A leucine on a helix of the bacterial protein XisI sits amid the site covered here, with a tyrosine and a methionine nearby and acidic residues around them. The binder is a nanobody. Every structure and binding effect below is a computed estimate, not a measurement.

Target: MDKLNQYQTIIQDLLLEHAKTKPAYGDIEVDVSFDAERHHYQIWHTGWLQKRWVHHCPMHFTIRNNKIWLLANSTEYDLAQELVEQGVPKQDIVLGFHPSYMRELSDYAVG

Starting nanobody: QVQLQESGGGLVQAGGSLRLSCAASGNIYLLEILGWYRQAPGKEREFVAAINYKGKTKYADSVKGRFTISRDNAKNTVYLQMNSLKPEDTAVYYCASANQRYWGQGTQVTVSS

The predicted pose of the binder on its target:
Amino acid sequence: MDKLNQYQTIIQDLLLEHAKTKPAYGDIEVDVSFDAERHHYQIWHTGWLQKRWVHHCPMHFTIRNNKIWLLANSTEYDLAQELVEQGVPKQDIVLGFHPSYMRELSDYAVG
Amino acid sequence: QVQLQESGGGLVQAGGSLRLSCAASGNIYLLEILGWYRQAPGKEREFVAAINYKGKTKYADSVKGRFTISRDNAKNTVYLQMNSLKPEDTAVYYCASANQRYWGQGTQVTVSS
């Protein structure tokens, strides 16, 4: 199994597991959105919380050059560590929501 | 969720020193890397310094050699020791998470000539 297919499977399984948990309040739907051709993998929260329309993407991964880029994590979960626990080497994980000078301070890849 | 609160700002003469503190609380993964940023009137916010939980640091070229970032993990507090201050260091200084989603309210530093 090549690295791209392995990482795609890991990301999709991780997001499907997280999508089983709905927000505690509001009429919020949790949906996954997978684009396997362009390698974008997302969770979306949509719906009404009282009188406020909720529309945001708490989790977003992409795959670039056989590395997993974490583009969004507005949750309290350590998603990068969850990838490590599924066998992804730290050198293949990029915290994409950090500017490059901050990535030099992490245990993950710069790019 | 992360909460950040700066302190230690004030008025100081050029050539002087100040020590800023950033008290942090919340999710330990989001506090692994903390940074200082500053914004002068009419300018964009700029990076000053950052430190990870192991003490590794990064500095903007404009402050390197004059500013020292440090942290006390037991107190969840990050410090910015600012020496040899210049009027161009005048700004509101902010503590922030590395992903720049969590910010303190800022502390004013004014360097008079």

Numbering runs sequentially along each chain, without an antibody scheme. Mutations are always in the binder. Each mutant is built on and compared with the baseline, the best design so far.

## Mutant 1

Q: Binder I33 in CDR1 rests on target L105 and S106, and R101 in CDR3 on target S74. Does I33V+R101K improve predicted binding?

A: No, it declines sharply. No reliable complex emerges, so neither mutation can be singled out.

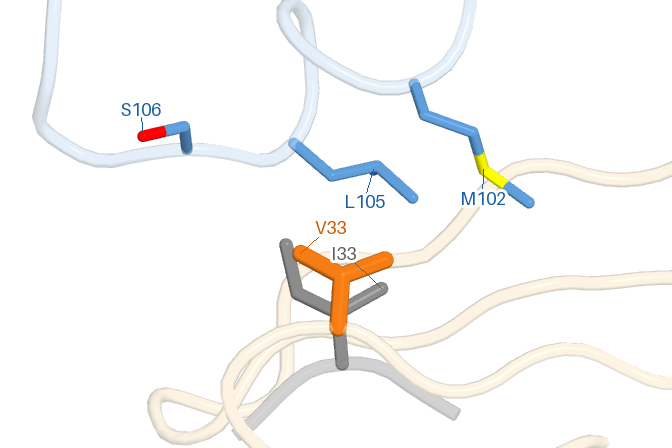
I33V near target M102, L105 and S106, with the old side chain gray, the new orange and target residues blue. The close-ups each come from a single predicted structure, whose polar contacts are dashed; the text goes by what most predictions agree on, which may be fewer bonds.

## Mutant 2

Q: K58 in CDR2 forms a salt bridge with target E104 and touches L105. Is the target predicted to be bound less tightly after K58Y?

A: No, more tightly, and this becomes the baseline. The tyrosine lies against target Y101 and L105, and binder Y29 gains a hydrogen bond to target N73. A ring covering this largely nonpolar patch seems worth more than the lost salt bridge.

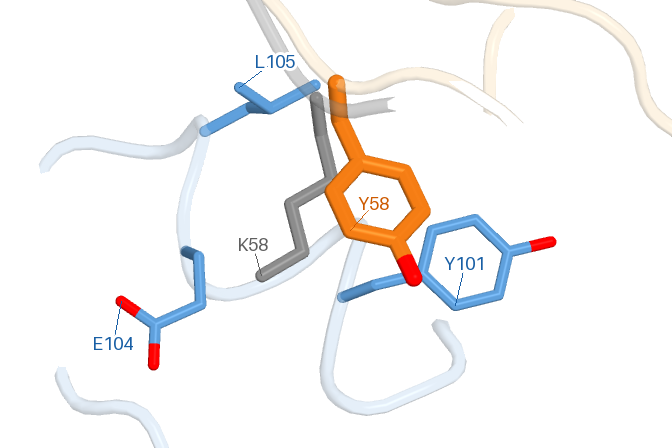
K58Y with target Y101, E104 and L105.

## Mutant 3

Q: K56 in CDR2 hydrogen-bonds to target E104's backbone and touches L105; A98 in CDR3 meets target M102. Is predicted binding stronger or weaker with K56R+A98M?

A: Weaker. R56 adds a salt bridge to E104, but M98 trades M102 for target H98, and binder Y53 loses target D107. The larger side chains may shift the fit.

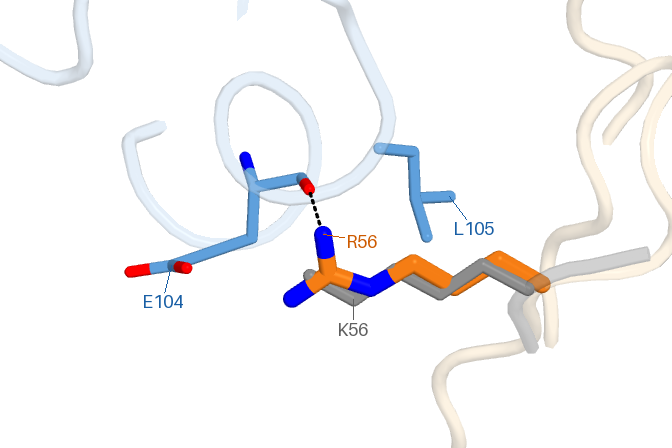
K56R with target E104 and L105.

## Mutant 4

Q: Y29 in CDR1 hydrogen-bonds to target N73 and lies on Y77 and D78; binder R101 touches target S74. Is Y29N+R101F a predicted upgrade?

A: No, a major downgrade, with no dependable binding arrangement. Losing the ring, the charge or both could be responsible.

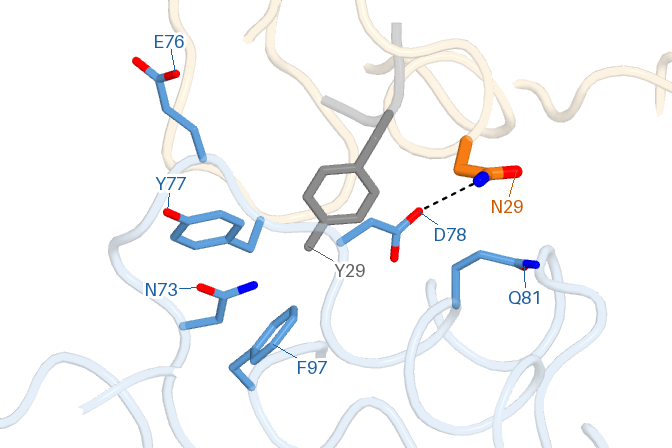
Y29N near target N73, E76, Y77 and D78.

## Mutant 5

Q: In CDR1, I28 has no lasting target contact, and E32 sits near the like charge of target D78. What would you expect from I28E+E32R?

A: Expect stronger binding, probably; both mutations join the baseline. R32 forms a salt bridge with target D107, while E28 stays unengaged. Turning repulsion into attraction is a plausible reason, though neither mutation is tried alone.

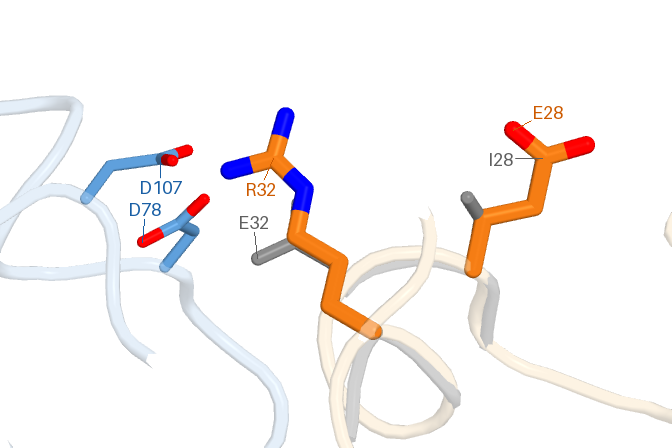
I28E+E32R with target D78 and D107.

## Mutant 6

Q: L34 in CDR1 makes no consistent target contact; binder K56 touches target L105 and E104's backbone. Does L34M+K56R improve predicted binding?

A: No, it is on a par, and the baseline stays. M34 remains unengaged, R56 keeps the backbone bond but leaves L105, and binder K54 loses its salt bridge to target D107. Arginine seems tolerable here, which casts suspicion on A98M in mutant 3.

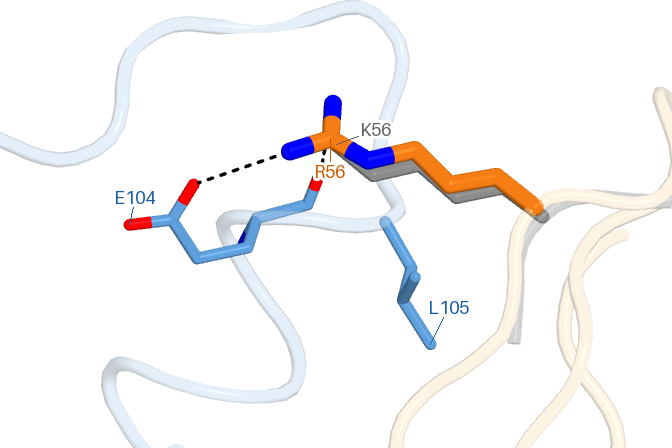
K56R beside target E104 and L105.

## Mutant 7

Q: T57 in CDR2 only grazes target L105. Is the target predicted to be bound less tightly after T57A?

A: No, about equally tightly, so the threonine stays. Alanine grazes L105 too, suggesting that this side chain contributes little.

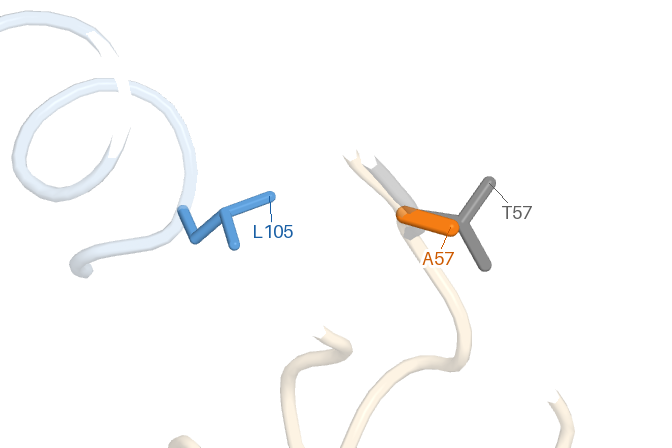
T57A with target L105.

## Mutant 8

Q: In CDR2, A50 meets target M102, and Y58 covers target Y101 and L105. Is predicted binding stronger or weaker with A50M+Y58T?

A: Much weaker. Both new residues keep those partners, and M50 adds L105, but binder I33 loses target S106 and binder A98 loses M102. Methionine may crowd its neighbors, and threonine offers less surface than a ring.

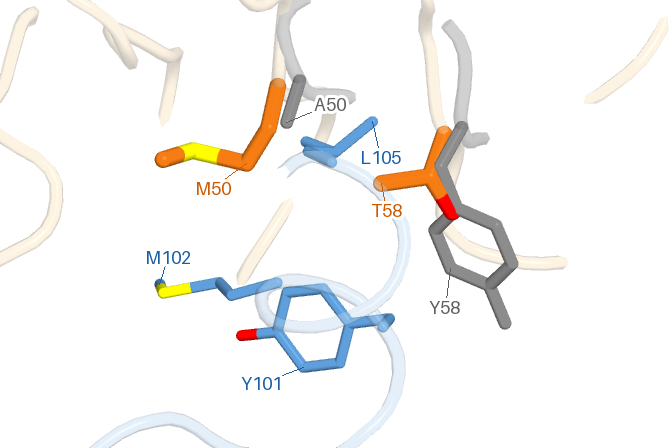
A50M+Y58T with target Y101, M102 and L105.

## Mutant 9

Q: N52 in CDR2 rests on target L105 and hydrogen-bonds to its backbone; binder Y58 covers target Y101 and L105. Is N52G+Y58N a predicted upgrade?

A: No, a steep downgrade. G52 hardly reaches L105, and N58 makes only a hydrogen bond to Y101's backbone. Uncovering the leucine at both positions probably explains the drop.

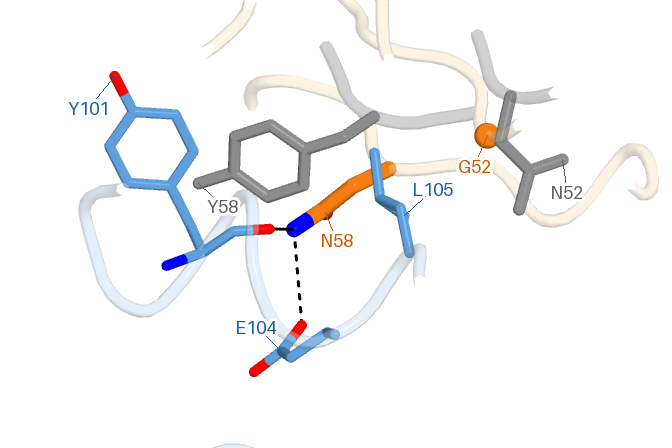
N52G+Y58N with target Y101, E104 and L105.

## Mutant 10

Q: Binder I33 contacts target L105 and S106, and binder Y58 contacts target Y101 and L105. What would you expect from I33A+Y58L?

A: Expect much weaker binding. L58 retains both partners, but A33 loses its own and merely brushes target M102. A gap at position 33 is a likely cost, though the missing ring may matter too.

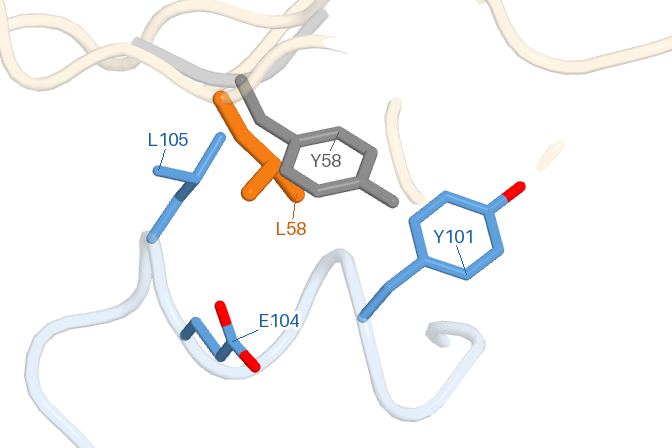
Y58L with target Y101, E104 and L105.

## Mutant 11

Q: Binder Y58 lies against target Y101 and L105. Does Y58R alone improve predicted binding?

A: No, it declines. Arginine forms a salt bridge with target E104 and keeps L105, but gives up Y101. The charge pair apparently cannot replace the contact between aromatic rings.

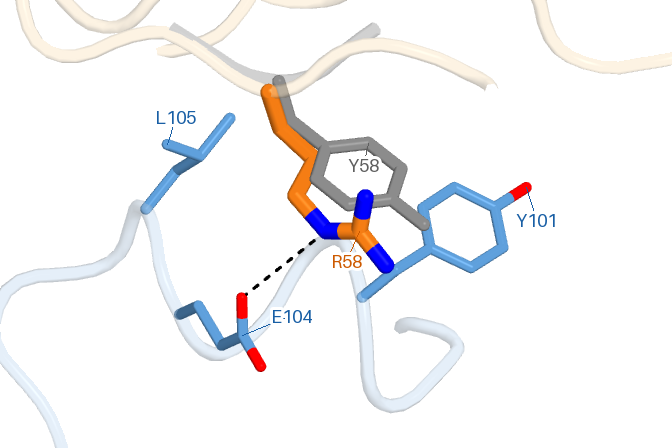
Y58R with target Y101, E104 and L105.

## Mutant 12

Q: Binder I33 sits on target L105 and S106, and binder A50 on target M102. Is the target predicted to be bound less tightly after I33L+A50V?

A: Yes, far less tightly. L33 trades S106 for M102, V50 moves from M102 to L105, and binder A98 loses M102. Both replacements are nonpolar, so shape seems to matter in this cluster.

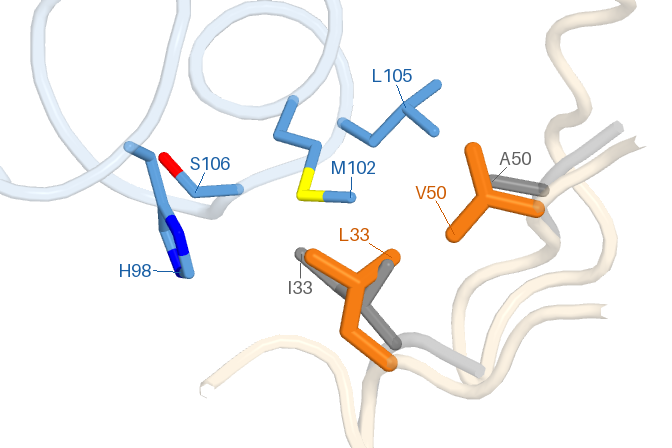
I33L+A50V with target H98, M102, L105 and S106.

## Mutant 13

Q: In CDR3, N99 skims target F97 and H98, while Q100 has no stable contact. Is predicted binding stronger or weaker with N99D+Q100E?

A: Stronger, and both mutations enter the baseline. D99 settles against F97, E100 stays free, and binder R101 gains hydrogen bonds to the backbone of target S74 and T75. The acids may help position that arginine, but their separate roles are unknown.

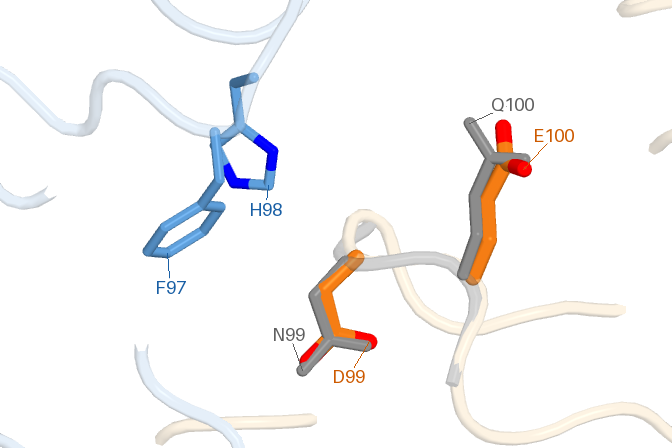
N99D+Q100E with target F97 and H98.

## Mutant 14

Q: Binder N52 touches target L105 and hydrogen-bonds to its backbone. Is N52K a predicted upgrade?

A: No, a severe downgrade, leaving no trustworthy model of the complex. Asparagine's short amide probably fits this backbone in a way a long, charged lysine cannot.

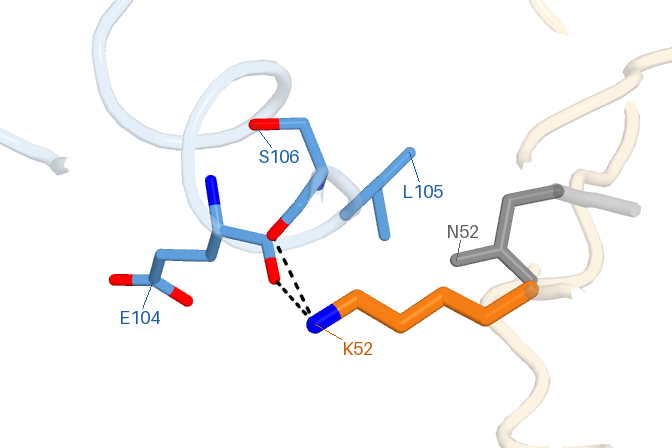
N52K near target E104, L105 and S106.

## Mutant 15

Q: Binder Y29 spans target E76, Y77 and D78, hydrogen-bonding to N73 and Y77's backbone. What would you expect from Y29D?

A: Expect far weaker binding. D29 keeps no steady contact, and binder Q1 and N27 lose their hydrogen bonds to E76. The ring probably anchors this region, and an aspartate may also be repelled by the acidic target loop.

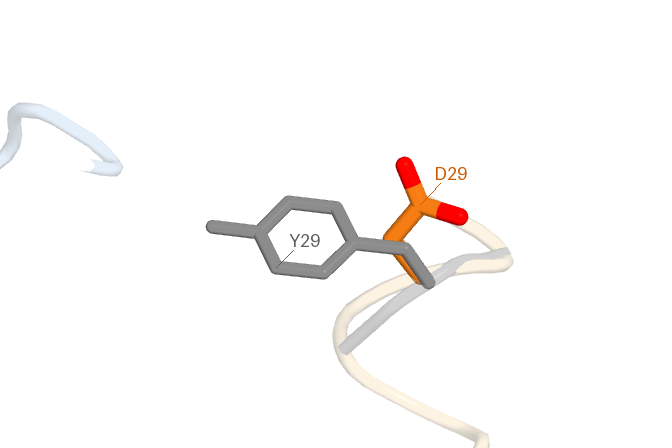
Y29D, with the old binder laid onto the new pose and no target residue close enough to draw.

## Mutant 16

Q: Binder A98 nestles against target M102. Does A98F improve predicted binding?

A: No, it declines greatly. F98 reaches target F97 and H98 instead, while binder F47 loses M102 and binder I33 loses target S106. As with methionine in mutant 3, bulk here seems to buy local contacts at the expense of the wider fit.

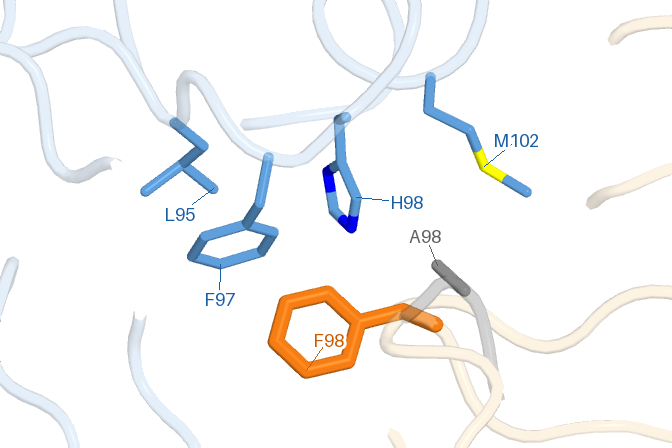
A98F with target F97, H98 and M102.

## Mutant 17

Q: L30 in CDR1 just brushes target E76; binder N52 rests on target L105 and bonds to its backbone. Is the target predicted to be bound less tightly after L30Y+N52M?

A: Yes, much less tightly, with no credible docking. Every replacement of N52 accompanies a large drop, so its lost amide is the main suspect, though L30Y may contribute.

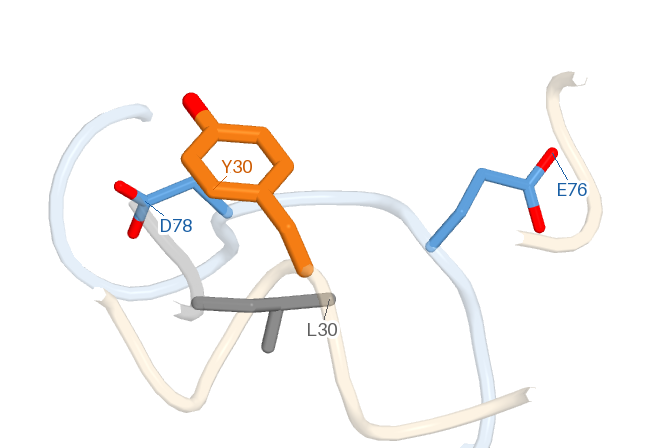
L30Y near target E76 and D78.

## Mutant 18

Q: Binder Y58 still covers target Y101 and L105. Is predicted binding stronger or weaker with Y58K, which restores the starting residue?

A: Weaker. Lysine regains the salt bridge to target E104 and touches L105 but misses Y101, again suggesting that the ring is worth more than the charge.

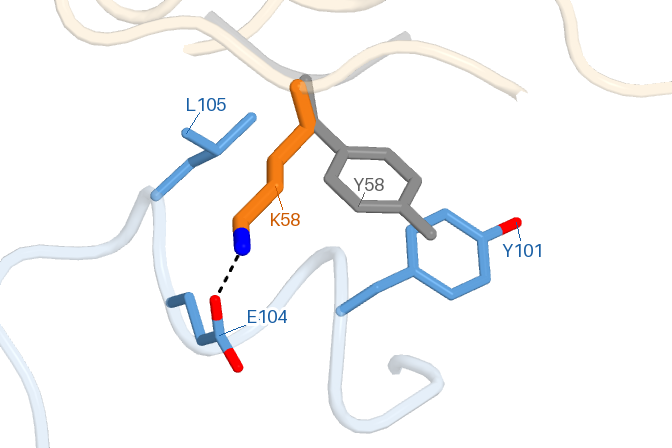
Y58K with target Y101, E104 and L105.

## What the target wants

The best design is mutant 13, carrying I28E+E32R+N99D+Q100E along with K58Y. Its interface is confidently modelled, and it is predicted to bind far better than the start.

Final nanobody: QVQLQESGGGLVQAGGSLRLSCAASGNEYLLRILGWYRQAPGKEREFVAAINYKGKTYYADSVKGRFTISRDNAKNTVYLQMNSLKPEDTAVYYCASADERYWGQGTQVTVSS

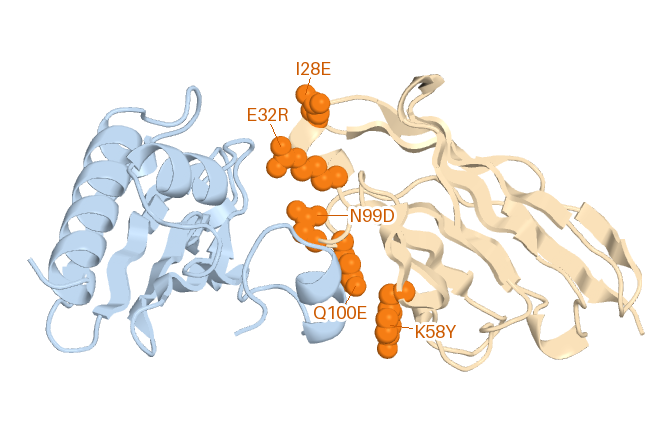
The final complex, with the target pale blue, the binder pale orange and side chains that differ from the start as orange spheres.

The predictions favor a close fit around target Y101, M102 and L105. On the binder, that means tyrosine at 58, asparagine at 52 for the backbone hydrogen bond and, less certainly, isoleucine at 33. Small alanines at 50 and 98 join framework F47 against M102.

At the target loop around E76, they favor binder Y29, supported by hydrogen bonds from Q1, N27, R101 and Y102. Binder Y53, K54 and K56 meet the target acids D107 and E104. The pairs E28 with R32 and D99 with E100 are also favored, although R32's salt bridge does not persist in the final model.

The predictions argue against adding bulk at 50 or 98, replacing N52, putting an acid at 29, or trading the ring at 58 for a salt bridge.